# Mutating a nanobody against a NIPSNAP family protein

The target is a NIPSNAP family protein from Rhodobacterales: MLTCIIQYQIAHHKRAQFQTYARMWGEAIPRNGAELRGYFAPHEGSATLGYGIYDIPSLAEYEAYRARLAQDPLARAAFDLARDEQLLIREDRTFLHRIDRA

The starting binder is a nanobody: EVQLVESGGGTVQPGGSLRLSCEVSGTFSYLLKMGWDRQAPGKQRELVATITVFGRPKYADSVKGRFAISRDKDKNTVYLEMNNLKPEDTAVYYCDVDAYSLKTGKRTRSWGQGTQVTVSS

Predicted complex (target, then binder):
Amino acid sequence: MLTCIIQYQIAHHKRAQFQTYARMWGEAIPRNGAELRGYFAPHEGSATLGYGIYDIPSLAEYEAYRARLAQDPLARAAFDLARDEQLLIREDRTFLHRIDRA
Amino acid sequence: EVQLVESGGGTVQPGGSLRLSCEVSGTFSYLLKMGWDRQAPGKQRELVATITVFGRPKYADSVKGRFAISRDKDKNTVYLEMNNLKPEDTAVYYCDVDAYSLKTGKRTRSWGQGTQVTVSS
């Protein structure tokens, strides 16, 4: 089981757009086979740093998941929203494994 | 299902102004983009202006500086202010929307019936 952490640098004054973007991914991610842990918007500290976090069994499943997303009209709409609003300055994706508690 | 009701067309002299309105109603989960296309007799339909639901506009080069697109953020209504109108602006103007429905799982682009704008001396 892998955890994917997406770190977003949100463009200045685009928090409302990020909220819509995150809600769209809240539907698209689970229906394409990943376990969404959540989307997180800035609250205190950084004004522009947001996160999307989900679990997926393996990189092989991630590759299949990406293929399913490419055919999902909601995922496509989310990508279009981000482009048309110039929502994201930067997006960094990291795949991690959980270290279980003792 | 999305319904579009356009209004505001008419006949004006060159240099005149008109304001088009489009009220968008129906069932959708995400309204992504709204806009105006136009089609003159014997010509292909062309994009005039778009606006995102958060208010970011884009314009065709032929209308830049003369037309202004806007929306009422409390309503699903889009406007096109047309200033310094020219005979080449004569066309049927169509409101369009790009929307997604969680209920149907479909993304659709819809157009209204159109409203005539005529610029003549």

The site is mostly helical, running from Ala16 to Arg31 and from Pro73 to Glu85 of the target, with Lys14 and Gln86 in loops. The nanobody meets it with its three binding loops, CDR1, CDR2 and CDR3. Numbering is sequential along each chain and follows no antibody scheme.

All structures and outcomes here are computed predictions, judged at the interface, and none is measured. Each candidate mutates the running best, initially the starting nanobody, and is compared with it. Mutations are always the binder's, and the residues they contact are the target's.

1. What do Tyr30→Arg and Arg107→Gln do? Tyr30, in CDR1, rests against the target's Thr20, Met24 and Leu74, while Arg107, in CDR3, touches Ala77 and forms a salt bridge with Asp80. Computed binding drops sharply, and no reliable complex emerges. Putting a charge on a largely nonpolar patch could be responsible, as could losing the salt bridge.

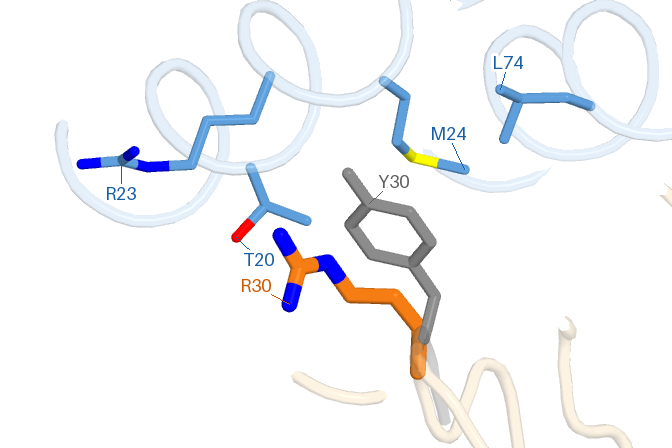
Tyr30→Arg on the earlier pose near Thr20, Met24 and Leu74, with the old side chain gray, the new one orange and target residues blue. The close-ups each come from a single predicted structure, whose polar contacts are dashed; the text counts only contacts that most of the models share.

2. How do Arg56→Met and Gly105→Arg fare? Arg56, in CDR2, lies along Glu85 and Gln86, hydrogen bonds to Gln86 and the Asp84 backbone, and sits near the target's positive Lys14. Gly105, in CDR3, just grazes Pro73. The candidate is predicted to bind more tightly and becomes the running best. Met56 still lies along Glu85 and Gln86, without the hydrogen bonds, and Arg105 leans on Arg31 despite their shared charge. Relief from repulsion by Lys14 may help, as may the added contact at 105.

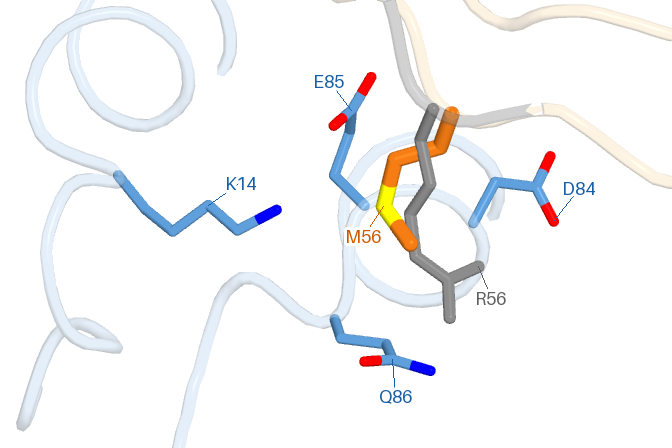
Arg56→Met beside the target's Lys14, Asp84, Glu85 and Gln86.

3. What happens with Val53→Ile, Met56→Arg, Asp98→Glu and Arg105→Gly? Val53 brushes Glu85, and Asp98 has no regular partner. Met56 meets Glu85 and Gln86, and Arg105 meets Arg31. Predicted binding is far weaker, with no dependable placement. The two reversions undo the previous gain, but the starting design docked with those residues, so Ile53 or Glu98 probably contributes.

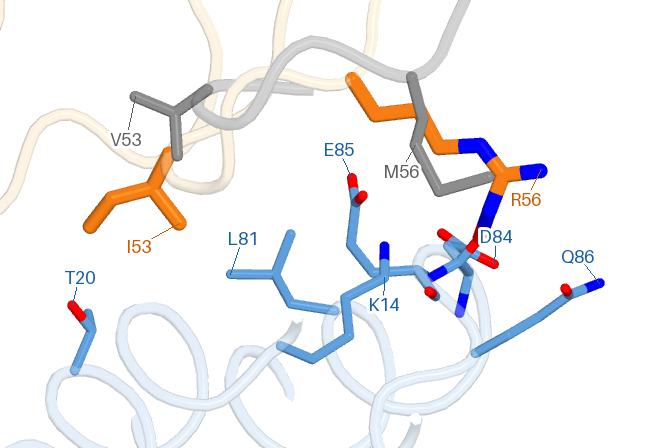
Met56→Arg and Val53→Ile near the target's Lys14, Thr20, Glu85 and Gln86.

4. Where do Tyr30→Phe and Tyr100→Gln lead? Tyr30 covers Thr20, Met24 and Leu74. Tyr100, in CDR3, lies against Pro73 and Leu74 and hydrogen bonds to Arg31. This pair is expected to hurt. The nanobody shifts: Phe30 trades Thr20 for Arg23, and Gln100 keeps only Leu74. The binder's Ser29 gains a hydrogen bond to Glu27, but its Lys33 loses a salt bridge with Asp84. One or both tyrosines may help hold the original orientation.

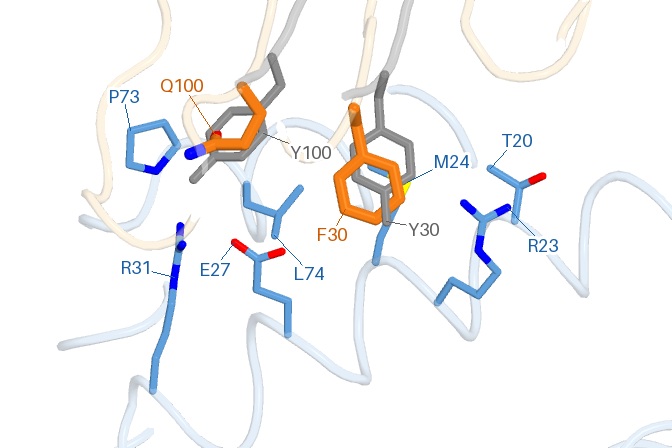
Tyr30→Phe and Tyr100→Gln among the target's Thr20, Met24, Arg31, Pro73 and Leu74.

5. How about Val53→Asn, Ala99→Val, Leu102→Ser and Lys103→Ser? Leu102, in CDR3, presses against Glu27, Val53 skims Glu85, and the other two make no lasting contact. Computed binding goes up, and all four are carried forward. Ser102 hydrogen bonds to Glu27, while the other new residues have no steady partner. A hydroxyl plausibly suits a carboxylate better than leucine does, though the serine's share of the gain is not isolated.

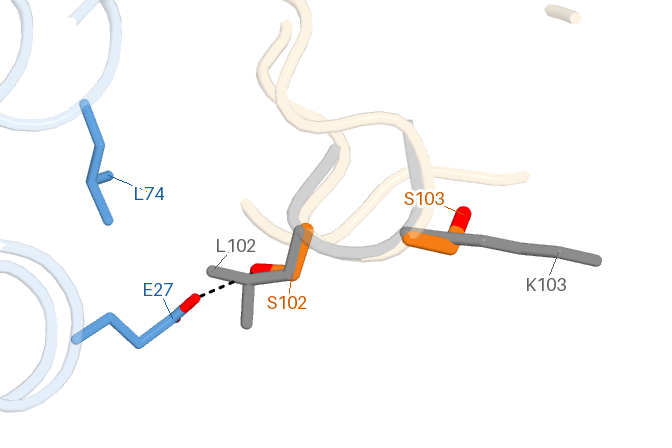
Leu102→Ser and Lys103→Ser with the target's Glu27 and Leu74.

6. What comes of Leu32→Phe and Thr52→Val? Leu32, in CDR1, sits on Ala77. Thr52, in CDR2, touches Asp84 and hydrogen bonds to Glu85. The candidate is far inferior by the score, and its position on the target is uncertain. Valine has threonine's shape but lacks the hydroxyl for that bond, and phenylalanine may be too bulky over Ala77.

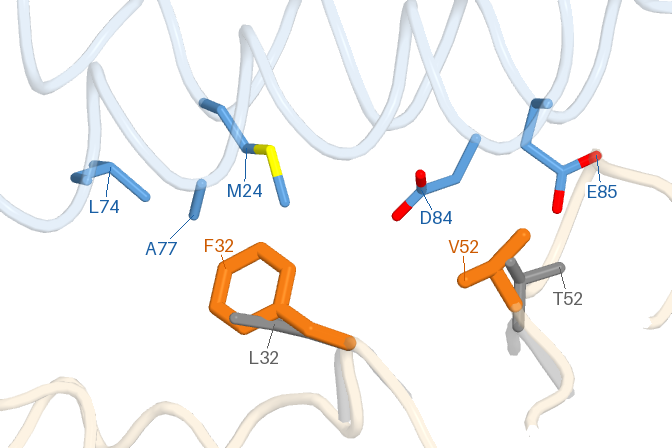
Leu32→Phe and Thr52→Val on the earlier pose, near the target's Ala77, Asp84 and Glu85.

7. What is the effect of Tyr100→Arg and Arg105→Tyr? Both old residues meet Arg31, Tyr100 through a hydrogen bond and Arg105 by lying against it, and Tyr100 also covers Pro73 and Leu74. The exchange is predicted to weaken binding greatly, leaving no trustworthy pose. The two positions seem not to be interchangeable, perhaps because arginine at 100 brings charge to a nonpolar surface beside another arginine.

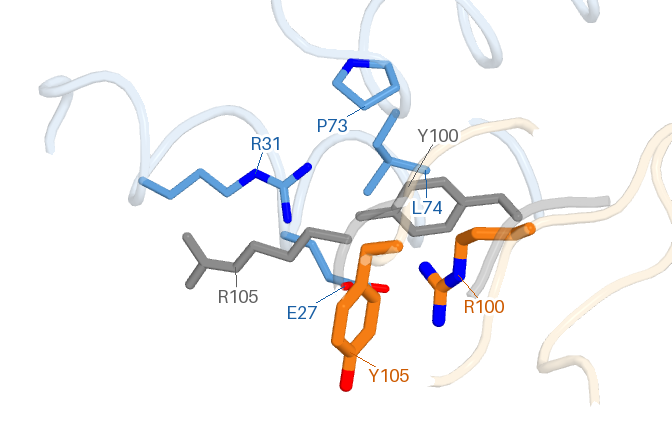
Tyr100→Arg and Arg105→Tyr on the earlier pose, by the target's Arg31, Pro73 and Leu74.

8. What do Phe54→Met and Arg105→Lys change? Phe54, in CDR2, nestles among Ala16, Gln17, Thr20, Leu81 and Glu85, and Arg105 leans on Arg31. Computed binding goes down. Met54 retains only Gln17 and Glu85, and Lys105 stays near Arg31's charge without resting against it. Lost packing is the likely cost, apparently outweighing new backbone hydrogen bonds from binder residues 53 and 54 to Glu85.

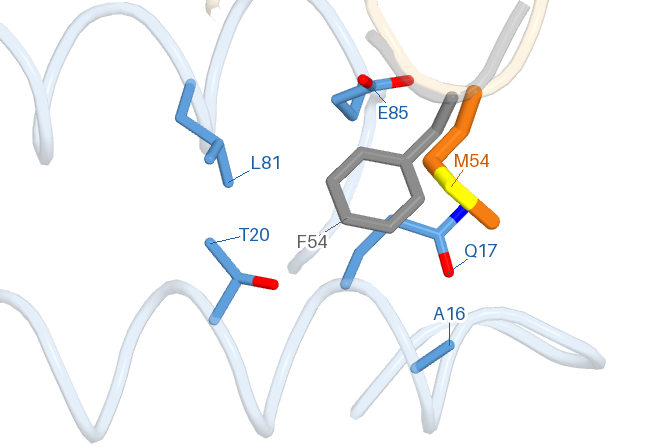
Phe54→Met among the target's Ala16, Gln17, Thr20, Leu81 and Glu85.

9. How does the design respond to Tyr30→Leu and Thr52→Ile? Tyr30 spans Thr20, Met24 and Leu74, while Thr52 touches Asp84 and bonds to Glu85. It is predicted to bind much more weakly, without a well-defined complex. Leucine is nonpolar but may not cover what the ring did, and isoleucine, like valine before it, has no hydroxyl for Glu85.

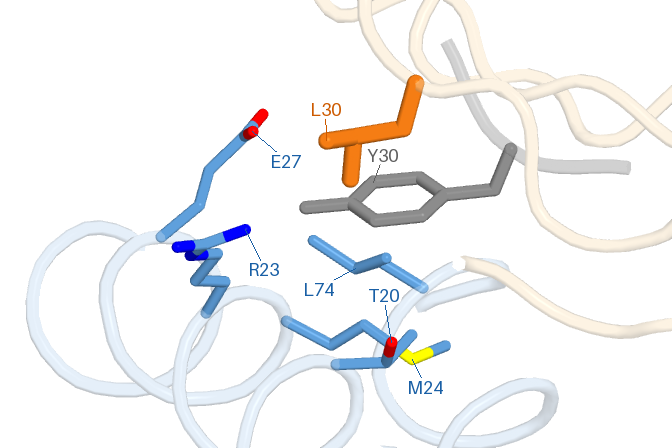
Tyr30→Leu near the target's Thr20, Met24 and Leu74.

10. What about Tyr30→Glu with Phe54→Leu? These rings flank the target's Thr20, with Tyr30 extending to Met24 and Leu74, and Phe54 to Ala16, Gln17, Leu81 and Glu85. Predicted binding falls steeply, and the nanobody cannot be placed reliably. Glutamate probably fits the nonpolar patch poorly, and leucine offers less surface than phenylalanine.

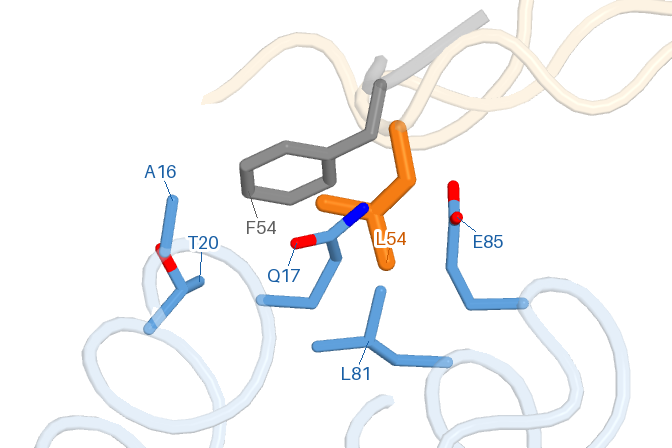
Phe54→Leu on the earlier pose, among the target's Ala16, Gln17, Thr20, Leu81 and Glu85.

11. Do Gly55→Ser and Tyr100→Arg help or hurt? Gly55, in CDR2, makes only glancing contact with Glu85, while Tyr100 engages Arg31, Pro73 and Leu74. They are expected to hurt badly, and no convincing pose is found. Arg100 has now featured in two large predicted losses, which casts suspicion on it, although the loop may also need glycine's flexibility.

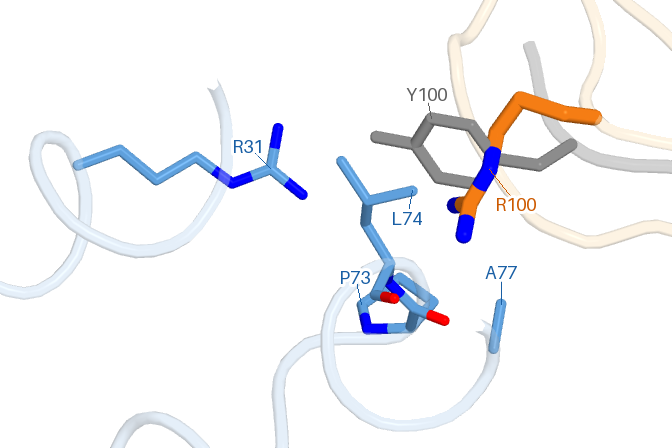
Tyr100→Arg on the earlier pose, near the target's Arg31, Pro73, Leu74 and Ala77.

12. What follows from Lys33→His, Phe54→Val, Met56→Glu and Arg107→Val? Lys33, in CDR1, pairs with Asp84 near the like-charged Arg83. Phe54 lies between Gln17, Thr20 and their neighbours, Met56 touches Glu85, and Arg107 meets Ala77 and pairs with Asp80. Computed binding plunges, with no clear docking position. Both salt bridges and a ring are removed while an acid arrives beside Glu85, and any of these could be costly.

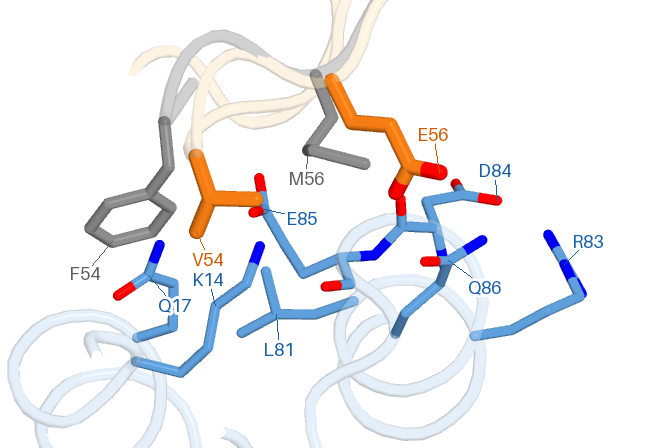
Phe54→Val and Met56→Glu on the earlier pose, near the target's Gln17, Leu81, Asp84 and Glu85.

13. How do Gly55→Asn and Tyr100→Lys compare with the running best? Gly55 grazes Glu85, and Tyr100 bonds to Arg31 while covering Pro73 and Leu74. The candidate is greatly inferior by the score, and its pose is unresolved. Lysine, like arginine, may be repelled by Arg31 and is a poor substitute for a ring, but the change at 55 again clouds the attribution.

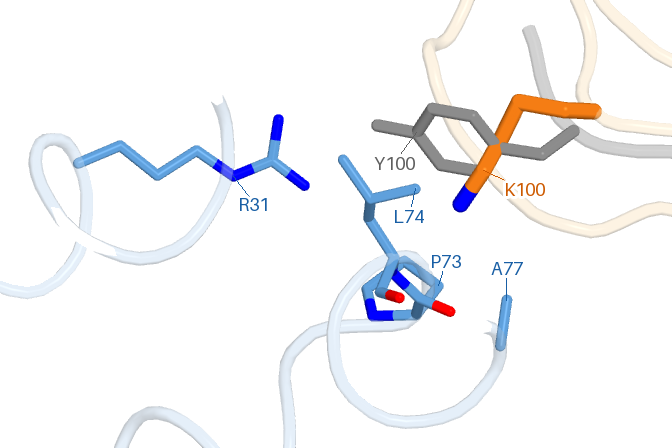
Tyr100→Lys on the earlier pose, near the target's Arg31, Pro73, Leu74 and Ala77.

14. What do Phe28→Tyr and Pro57→Thr bring? Neither Phe28, in CDR1, nor Pro57, in CDR2, touches the target consistently. The pair is predicted to strengthen binding and joins the running best. The new residues make no steady contact either, but the backbones of the binder's Asn53 and Phe54 now hydrogen bond to Glu85. Met56 regains a lapsed contact with Gln86, and Phe54 leaves Leu81. Replacing proline may let CDR2 settle differently, though the same bonds appeared in candidate 8, so they are not sufficient for a gain.

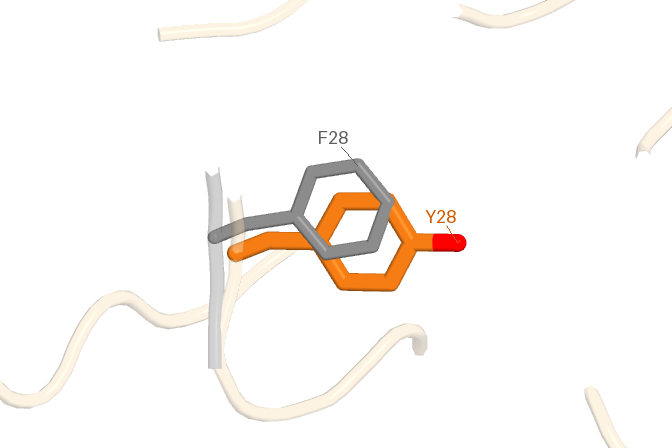
Phe28→Tyr, with no target residue close enough to draw.

15. What results from Tyr30→Lys and Asn53→Arg? Tyr30 rests on Thr20, Met24 and Leu74, and Asn53 bonds to Glu85 through its backbone. Much weaker binding is predicted, with no credible arrangement of the two proteins. Lysine is another charge on the nonpolar patch. Arginine could in principle keep the backbone bond, but its bulk may disturb the loop.

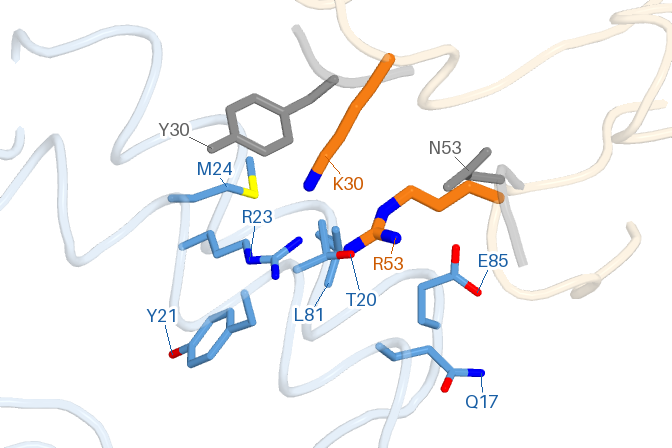
Tyr30→Lys and Asn53→Arg on the earlier pose, near the target's Thr20, Met24, Leu81 and Glu85.

16. What if Lys33→His accompanies the reversions Met56→Arg, Ser102→Leu and Arg105→Gly? Lys33 pairs with Asp84, Met56 touches Glu85 and Gln86, Ser102 bonds to Glu27, and Arg105 leans on Arg31. Computed binding declines. His33 finds no steady partner, and the reverted residues resume their starting contacts, including Arg56's approach to Lys14. The hydrogen bonds from Ser102 and Asn53 are gone. This fits the earlier gains, though the missing salt bridge could also account for the decline.

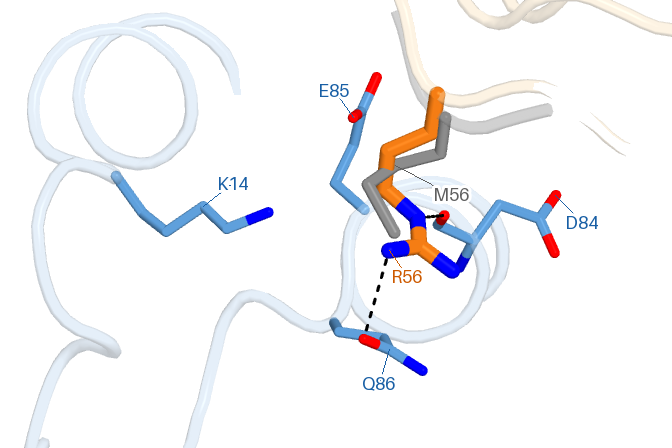
Met56→Arg beside the target's Lys14, Asp84, Glu85 and Gln86.

17. How do Tyr30→Arg, Leu32→Gly, Tyr100→Ser and Ser102→Phe play out? The tyrosines share Leu74 and reach Met24 and Pro73 respectively, while Leu32 sits on Ala77 and Ser102 bonds to Glu27. The set is expected to hurt severely and gives no reliable complex. It probably strips away too much nonpolar contact, and phenylalanine cannot replace serine's hydrogen bond.

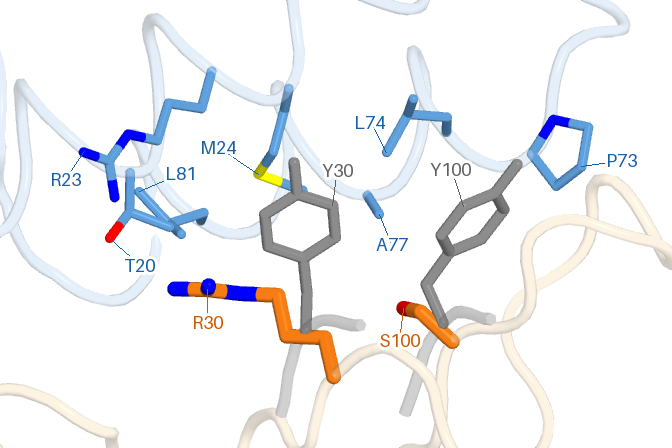
Tyr30→Arg and Tyr100→Ser on the earlier pose, near the target's Thr20, Met24, Pro73 and Leu74.

18. What do Leu32→Asp and Phe54→Val do together? Leu32 contacts Ala77, while Phe54 contacts Ala16, Gln17, Thr20 and Glu85, bonding to the last through its backbone. Predicted binding is far weaker, and the pose is in doubt. Aspartate puts a charge against a methyl group, and valine is probably too short to fill the ring's place.

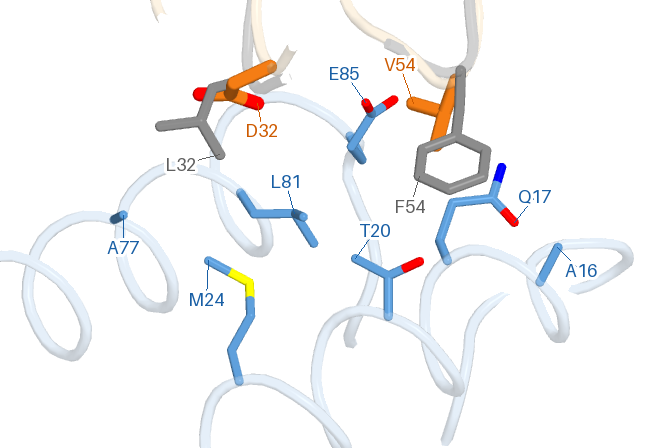
Leu32→Asp and Phe54→Val on the earlier pose, near the target's Ala16, Gln17, Thr20 and Ala77.

The best design overall is candidate 14, which has a confidently modelled interface and is predicted to bind far more tightly than the start. It carries Phe28→Tyr, Val53→Asn, Arg56→Met, Pro57→Thr, Ala99→Val, Leu102→Ser, Lys103→Ser and Gly105→Arg.

Its sequence is: EVQLVESGGGTVQPGGSLRLSCEVSGTYSYLLKMGWDRQAPGKQRELVATITNFGMTKYADSVKGRFAISRDKDKNTVYLEMNNLKPEDTAVYYCDVDVYSSSTRKRTRSWGQGTQVTVSS

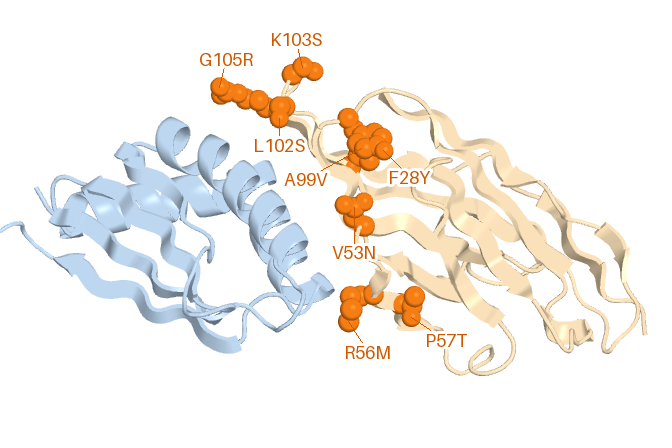
The final complex, with the target pale blue, the binder pale orange and side chains that differ from the start as orange spheres.

What does this target want from a binder? Every candidate combined mutations, so preferences at single positions are inferences. The predictions favor aromatic rings at three binder positions: Tyr30 over Thr20, Met24 and Leu74; Phe54 against Ala16, Gln17 and Thr20; and Tyr100 over Pro73 and Leu74, bonding to Arg31. A medium nonpolar side chain, Leu32, suits Ala77.

Around these, the predictions favor partners for the target's acids: Lys33 for Asp84, Arg107 for Asp80, Ser102 for Glu27, and the Thr52 hydroxyl and CDR2 backbone for Glu85. They also favor neutral Met56 along Glu85 and Gln86, and Arg105 against Arg31, so like charges nearby are not always prohibitive.

They argue against charges at 30, 32 or 100, smaller side chains in place of the three rings, nonpolar replacements for Thr52, and giving up the salt bridges. Gly55 is safest left alone, while positions just off the interface, such as 28 and 57, are worth exploring.